An exposed tryptophan is the landmark of this site. It sits on a loop of the target, an SMI1/KNR4 family protein, with a proline close by and acidic side chains around it. Further along the same surface come a phenylalanine, another proline and more acids, so a binder here meets greasy patches set in negative charge. The binder is a 65-residue minibinder.

Target sequence: MHPPIPLLERLREFDGSVDDFYASGFELLPSGEDDGGYPQLSHRIRPFAQANGSGSTYAIWLRDDRADLATLPVLFLGDEGGVHVVARDLPELLRVVASGWSPMGDWGSLDYHDEREEEEEEEDGAEDDGWDPCPENPAFRAWLRESLGLDAAEDPNEIVRAAGDELWEPFAAWIGPLIPDVVSSRRSG

Starting binder sequence: SPIAEFTDEELEEIARRYGRDPEWLAAMRDGEPYPPSFQAMDPETQKFARRQLKRAFYDYAKANR

The two are predicted to dock like this:
Amino acid sequence: MHPPIPLLERLREFDGSVDDFYASGFELLPSGEDDGGYPQLSHRIRPFAQANGSGSTYAIWLRDDRADLATLPVLFLGDEGGVHVVARDLPELLRVVASGWSPMGDWGSLDYHDEREEEEEEEDGAEDDGWDPCPENPAFRAWLRESLGLDAAEDPNEIVRAAGDELWEPFAAWIGPLIPDVVSSRRSG
Amino acid sequence: SPIAEFTDEELEEIARRYGRDPEWLAAMRDGEPYPPSFQAMDPETQKFARRQLKRAFYDYAKANR
Repeated sequence: MHPPIPLLERLREFDGSVDDFYASGFELLPSGEDDGGYPQLSHRIRPFAQANGSGSTYAIWLRDDRADLATLPVLFLGDEGGVHVVARDLPELLRVVASGWSPMGDWGSLDYHDEREEEEEEEDGAEDDGWDPCPENPAFRAWLRESLGLDAAEDPNEIVRAAGDELWEPFAAWIGPLIPDVVSSRRSG
Repeated sequence: SPIAEFTDEELEEIARRYGRDPEWLAAMRDGEPYPPSFQAMDPETQKFARRQLKRAFYDYAKANR
């Protein structure tokens, strides 16, 4: 049994205050959801949000029994394969998702891309379909700054890289005996 | 709204491709009340489900338009 994470409860209040997307692909799981990608490790890997529309999730890595769960690392659990450390803690993850960039992950790597750049292709004079992947992103950025004193990442990949540089080896050492494919599939990365 | 422009054939493909309820998709497209199966869910789950429907429309449009 895991205590509630106060920071996520505050985010859930913000989530309830807006109708539309506030981050690309990011959606908090309903309270009490426990359908992470590794059920045998549910006591150490705790999903809390959808990371994209295809079923990837963000999860807390409960690597120790500390009380402040928001200070634990965050994982990206890929639906098409791959597990990656995405952030050193929950505040860093919020800065990543507030960028509005979308995750693209495979077995070897996780990278974030600005979907507006890809969707518009060239953008010069082009009127596209008018879709905004996260119309409430400005409200989310404002809430993040006002409530938590945090700024959206300008390049979320810098956060992802730093987290992986610090935490991938400890994670791989921990998960490898339990689910060897997670480590062996990513070795080139 | 761009969602209102999806055809019935597109709704069927979205439902199949992304695993969504075709009646829920149609309700969102048409601005109609959701069916009883949707309304029986608690408010937090309904909100998550509405966003999942909208995501499916967006992902389909990005891939096919």

The tryptophan is W131 of the target, its proline neighbour is P133, and the second greasy patch runs from F21 to P30. The starting binder lays its last helix, helix 4, across both patches, while P2, I3 and F6 near its N-terminus also rest on W131. Every structure and every binding outcome below comes from a model; none has been measured. Each variant is compared with the reference, meaning the best design so far.

## K54I

Is binding to the target enhanced by the K54I variant?

No, it is predicted to be diminished, and the reference stays as it was. K54 sits on helix 4, where it forms a salt bridge with the target's D20 and packs against F21. The model gives no reliable placement for I54, so its new contacts cannot be read. A likely reason is charge: isoleucine can still offer grease to F21, but it has nothing to pair with D20.

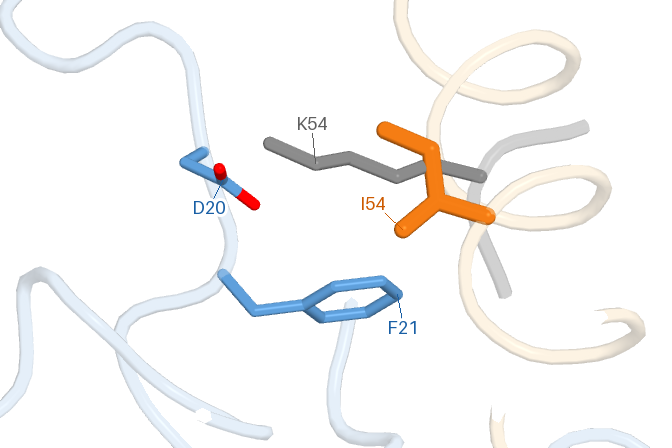
Close-up of K54I near target residues D20 and F21, with the old side chain gray, the new one orange and the target's residues blue. Each close-up shows one of several predicted models, with close polar atoms joined by dashes; some don't hold up in repeat predictions, and the text doesn't count them.

## E44R

Gain, loss or no change from E44R?

Gain, by prediction, and R44 is carried forward into the reference. E44, at the start of helix 4, pairs with the target's R12, packs on P30 and S31, and hydrogen-bonds to S31. R44 gives up that salt bridge and both hydrogen bonds. It lies against R12, a like charge, and keeps P30. These contacts do not explain the improvement. One possibility is that a positive charge simply suits a target so rich in acids.

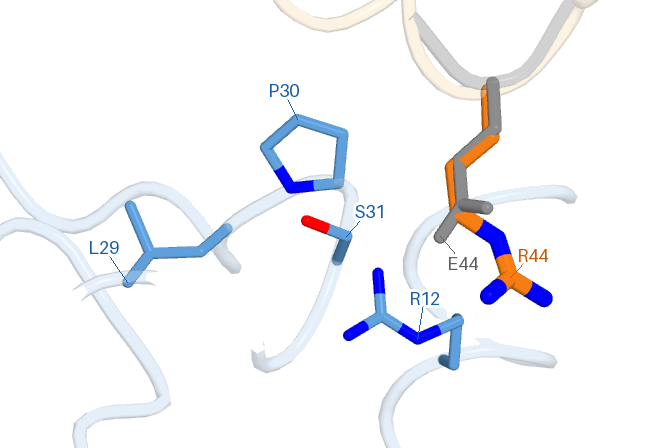
Close-up of E44R near target residues R12, L29, P30 and S31.

## K54H with A61M

Does the pair K54H and A61M reduce binding to the target?

Yes, it is predicted to reduce it by a large margin, and neither mutation is kept. In the reference, K54 holds D20 and covers F21, while A61, further along helix 4, makes a small contact with W131. Neither new side chain has a dependable pose. Histidine is shorter than lysine and mostly uncharged at neutral pH, so a weaker hold on D20 is plausible, as it is for K54I. The share owed to A61M cannot be separated out.

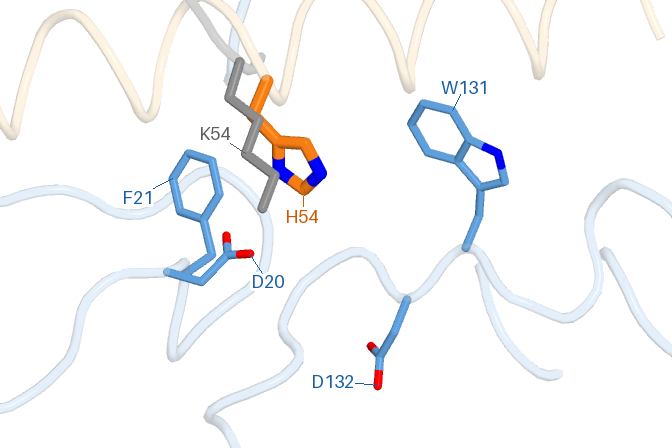
Close-up of K54H near target residues D20, F21, W131 and D132.

## R51Y with K62E

Characterise the effect of R51Y and K62E together on binding to the target.

Neutral: predicted binding is about the same, and the reference is left unchanged. R51, mid-helix, pairs with the target's D15 and E27, hydrogen-bonds to the backbone of V18 and D20, and packs on F21. K62, near the C-terminus, pairs with E115. In the variant the binder settles in a different pose. There Y51 packs on F21, G25, G53, W131 and P133 and hydrogen-bonds to S24, while E62 lies near E118, a like charge. New aromatic contacts may offset lost charge pairs, but the shifted pose makes any one-to-one accounting unsafe.

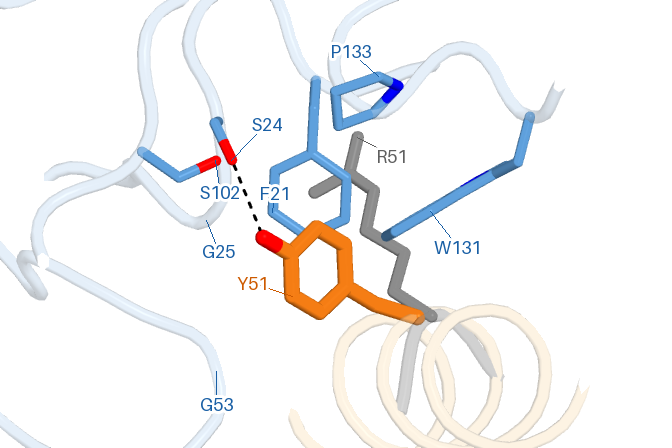
Close-up of R51Y, with the old binder laid onto the new pose, near target residues F21, S24, G25, G53, S102, W131 and P133.

## F48M

Is binding to the target enhanced by the F48M variant?

No, it is predicted to be much diminished, and F48 stays. This helix 4 phenylalanine packs on the target's E27, L29 and P30, at the heart of the second greasy patch. The model cannot place M48 with confidence. Methionine is greasy too, so hydrophobicity alone does not seem to be enough; the flat aromatic ring is probably what this spot uses.

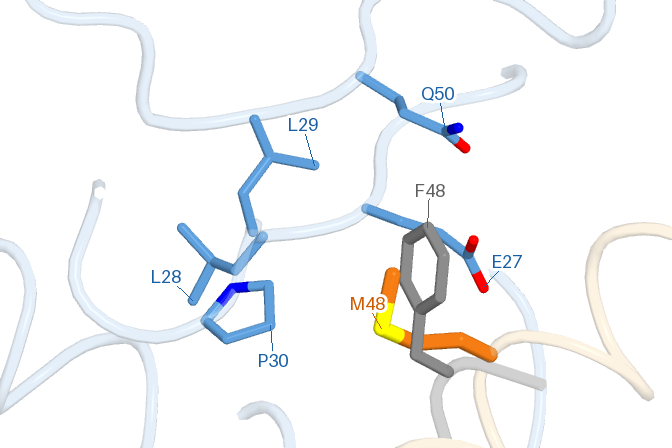
Close-up of F48M near target residues E27, L28, L29, P30 and Q50.

## R51M

Gain, loss or no change from R51M?

Gain, by prediction, and M51 joins the reference. R51 gives up its salt bridges with the target's D15 and E27 and its hydrogen bonds to the backbone of V18 and D20. M51 instead packs on D19, D20, F21 and E27. Its neighbours pick up charge pairs, K47 with D15 and R50 with D19, and I3 now rests on W131, although K47 loses a hydrogen bond to the backbone of G16. The likely reading is that a flexible, greasy side chain suits F21 while nearby basic residues serve the acids.

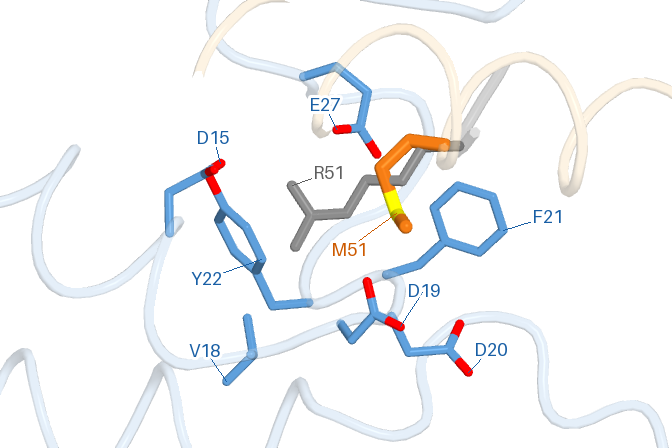
Close-up of R51M near target residues D15, V18, D19, D20, F21, Y22 and E27.

## F48S with F57W

Does the pair F48S and F57W reduce binding to the target?

Yes, a large reduction is predicted, and both phenylalanines stay. F48 packs on the target's E27, L29, P30 and Q50, whereas F57, nearer the helix's end, only grazes W131. Neither replacement has a pose that can be trusted. Serine is small and polar, so it would leave the greasy patch uncovered, which is a plausible cause. What F57W does by itself remains unknown.

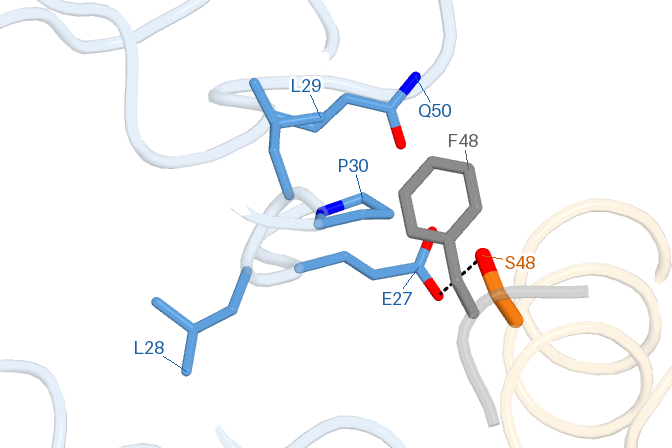
Close-up of F48S near target residues E27, L28, L29, P30 and Q50.

## T45E with F48V

Characterise the effect of T45E and F48V together on binding to the target.

Unfavourable: predicted binding suffers badly, and the reference holds. T45 has only a marginal contact with the target's P30, while F48 covers E27, L29, P30 and Q50. The new side chains cannot be placed reliably. Valine is greasy but smaller than phenylalanine and has no ring, so poor cover of the patch is a fair inference. T45E also adds a negative charge facing an acidic target, and the two effects cannot be told apart.

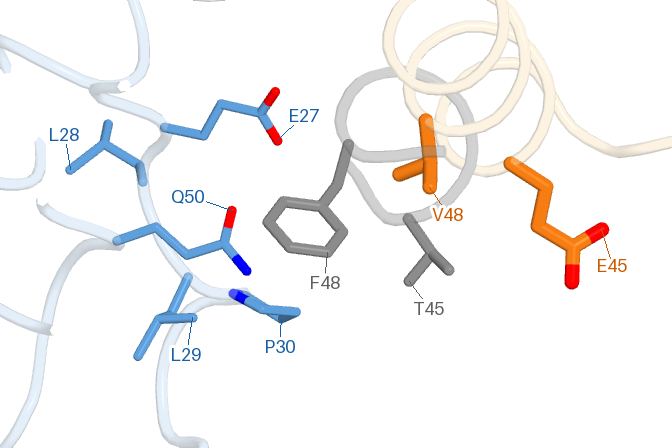
Close-up of F48V and T45E near target residues E27, L28, L29, P30 and Q50.

## F48Y with A61F

Is binding to the target enhanced by the variant carrying F48Y and A61F?

Yes, it is predicted to be enhanced, and both mutations enter the reference. Y48 keeps the packing on the target's E27, L29 and P30 and adds a hydrogen bond to Q50. At position 61, alanine scarcely meets W131, while F61 packs on both W131 and D129. K62 also gains a salt bridge with D129. Tyrosine keeps the ring and adds a polar group, and phenylalanine brings more surface to the tryptophan. Either could help, but the pair was only modelled together, so neither earns the credit alone.

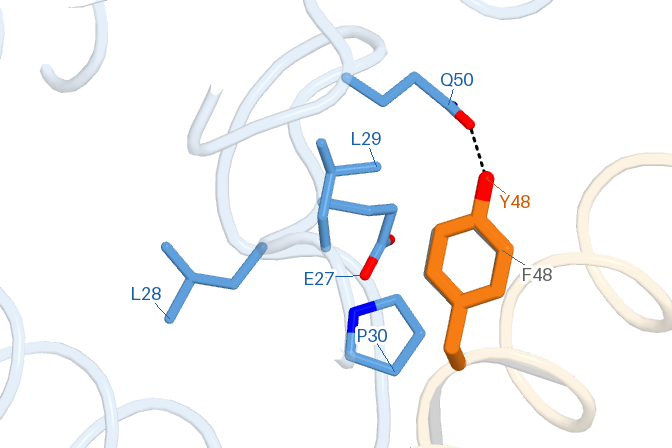
Close-up of F48Y near target residues E27, L28, L29, P30 and Q50.

## Q52T

Gain, loss or no change from Q52T?

Loss, and a large one by prediction, so Q52 stays. This helix 4 glutamine hydrogen-bonds to the target's Q50; T52 has only a faint contact there. Threonine is shorter, which probably explains the missing bond. Elsewhere, K54 no longer packs on F21 and K62 loses its salt bridge with D129. New hydrogen bonds from R20 to the backbone of G53 and from R55 to S24 do not make up for this in the prediction.

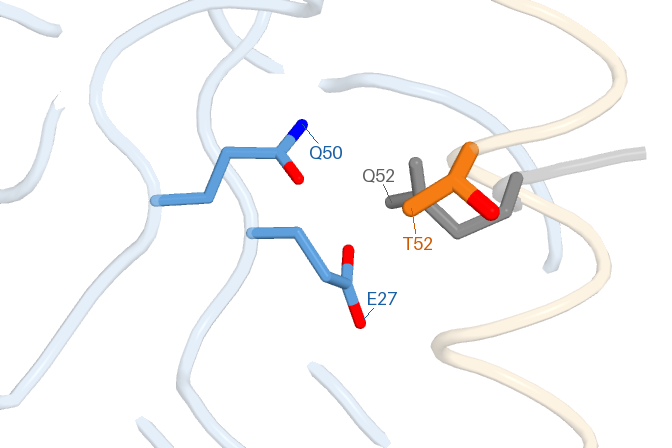
Close-up of Q52T near target residues E27 and Q50.

## R44K

Does R44K reduce binding to the target?

Yes, it is predicted to reduce it, and R44 remains. In the current reference, R44 forms a salt bridge with the target's E9 while lying against R12. K44 still lies against R12, and touches P30, but has no partner in E9. Both residues are positive, so charge alone does not separate them; arginine's larger charged group may simply serve E9 better. The variant also loses K54's packing on F21 and K62's pairing with D129, despite a new salt bridge between K47 and E27.

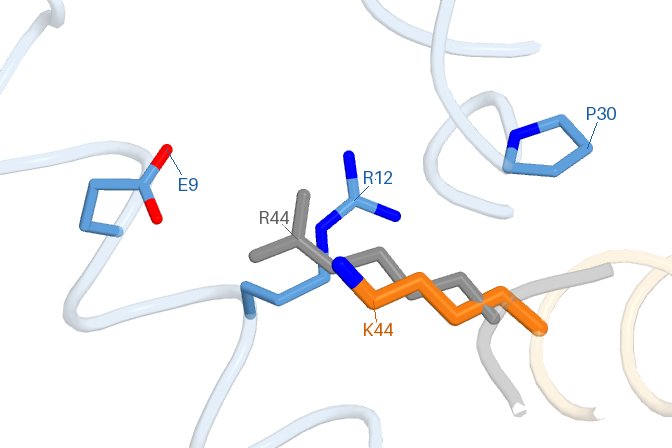
Close-up of R44K near target residues E9, R12 and P30.

## R50A with R55K

Characterise the effect of R50A and R55K together on binding to the target.

Unfavourable: predicted binding drops by a large margin, and both arginines stay. R50 pairs with the target's D19, and R55 packs on F21. Neither replacement is placed with confidence. Alanine has no charge to offer D19, so that loss is the likelier culprit, but R55K came with it and its part stays unresolved.

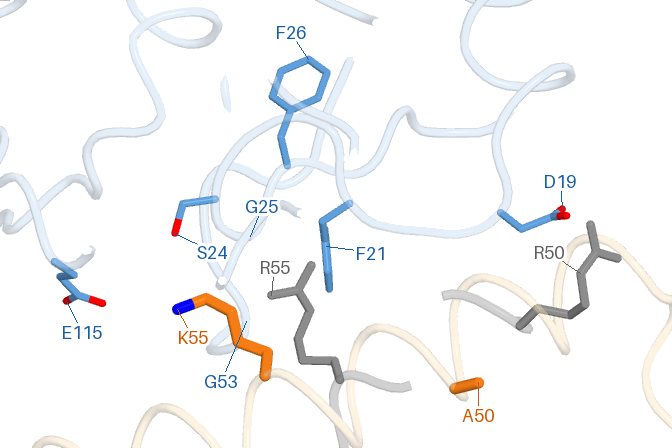
Close-up of R55K and R50A near target residues D19, F21, S24, G25, F26, G53 and E115.

## F57T

Is binding to the target enhanced by the F57T variant?

No, it is predicted to be diminished, and F57 stays. In the current reference this phenylalanine packs on the target's W131; T57 hardly reaches it. The losses spread: I3 comes off W131, F61 comes off D129, and K62 gives up its salt bridge with D129. Threonine is smaller and has no ring, which probably leaves the tryptophan poorly covered.

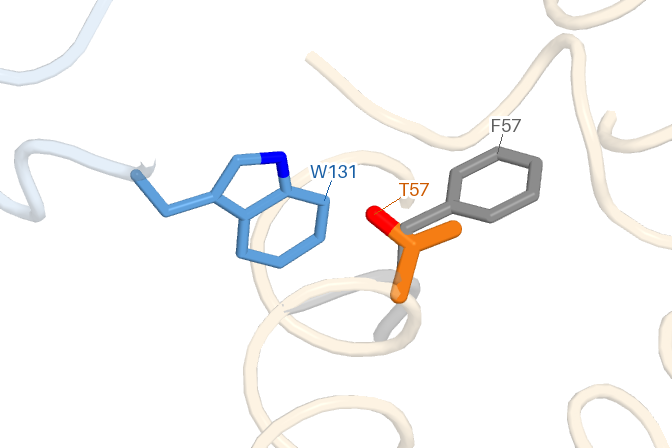
Close-up of F57T near target residue W131.

## I3F with Y58R

Gain, loss or no change from I3F and Y58R together?

Loss, by prediction, and the reference is unchanged. I3, in the N-terminal loop, packs on the target's W131, and Y58, on helix 4, packs on W131 and P133. F3 finds no lasting contact with the target. R58 pairs with D20 and still touches W131, but leaves P133. P2 and F6 also come away from W131, and K54 from F21. The new salt bridge seems not to repay the lost packing, though which mutation causes it is unclear.

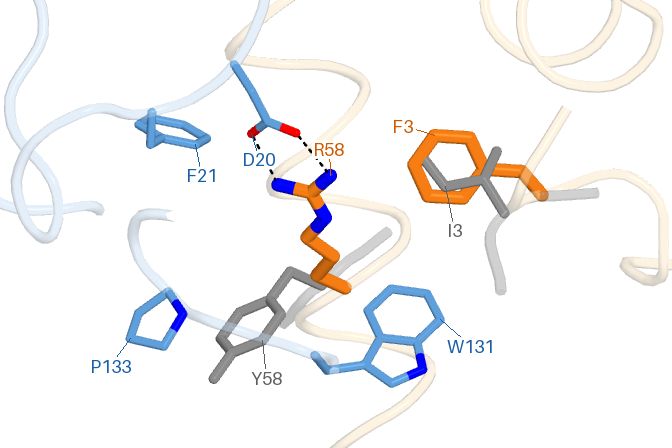
Close-up of Y58R and I3F near target residues D20, F21, W131 and P133.

## I3A with Y58S

Does the pair I3A and Y58S reduce binding to the target?

Yes, a large reduction is predicted, and neither mutation is kept. I3 and Y58 both rest on the target's W131, and Y58 also covers P133. The model offers no firm position for A3 or S58. Both replacements are much smaller, so a bare tryptophan is a reasonable explanation, with the blame shared between them.

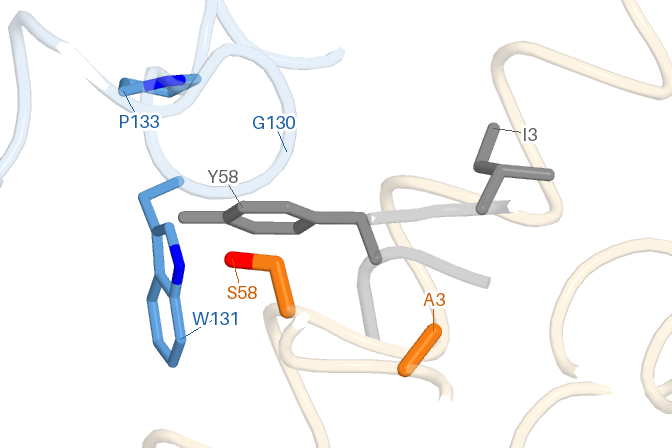
Close-up of Y58S and I3A near target residues G130, W131 and P133.

## Y58E

Characterise the effect of Y58E on binding to the target.

Unfavourable: predicted binding falls sharply, and Y58 stays. Here the position is tested alone. Y58 packs on the target's W131 and P133, and E58 has no pose worth reading. Glutamate lacks the ring and brings a negative charge to an acidic neighbourhood, so either fault, or both, may be at work.

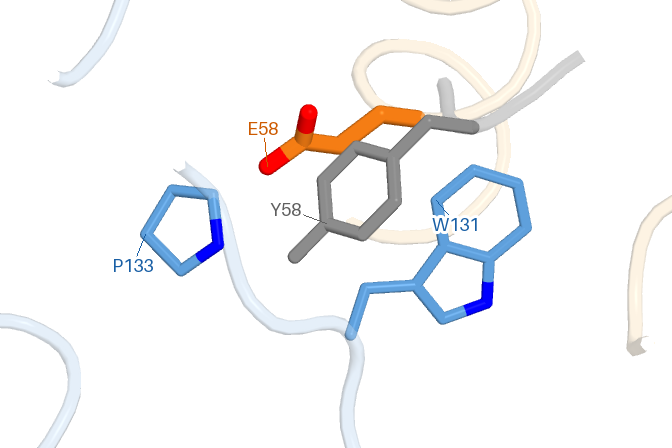
Close-up of Y58E near target residues W131 and P133.

## The design that results

The best design overall is the reference carrying E44R, R51M, F48Y and A61F. It is predicted to bind far better than the starting binder, and its modelled interface is confident.

Final binder sequence: SPIAEFTDEELEEIARRYGRDPEWLAAMRDGEPYPPSFQAMDPRTQKYARMQLKRAFYDYFKANR

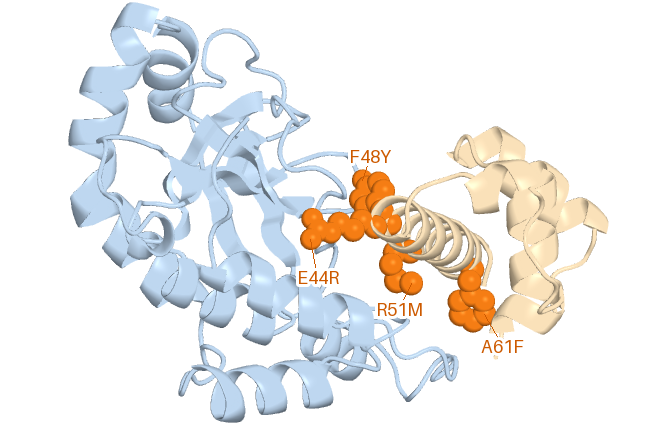
The whole final complex, with the target pale blue, the binder pale orange and the side chains that differ from the start shown as orange spheres.

## What this target wants from a binder

The predictions favor aromatic cover over the target's W131 and P133. Y58 and F57 supply it from helix 4, and replacing either alone is costly. F61 probably adds to it, though it was only modelled alongside F48Y. P2, I3 and F6 complete the cover from the N-terminal loop; changes at I3 always came with changes at Y58, so its own weight is uncertain.

At the second patch, position 48 calls for an aromatic ring. Methionine does badly there alone, and serine and valine do badly in company, while tyrosine appears in the improved pair. Position 51 favors methionine over arginine, beside F21.

Around these patches, basic side chains suit the acids: K54 with D20, K47 with D15, R50 with D19, K62 with D129 and E119, and R44 with E9. The evidence is firmest at 54, where isoleucine alone is worse, and at 44, where arginine is favored over both glutamate and lysine. Q52 should stay, to meet the target's Q50.

What to avoid follows: small or acidic residues facing W131, ringless ones at 48, and the loss of the lysine at 54.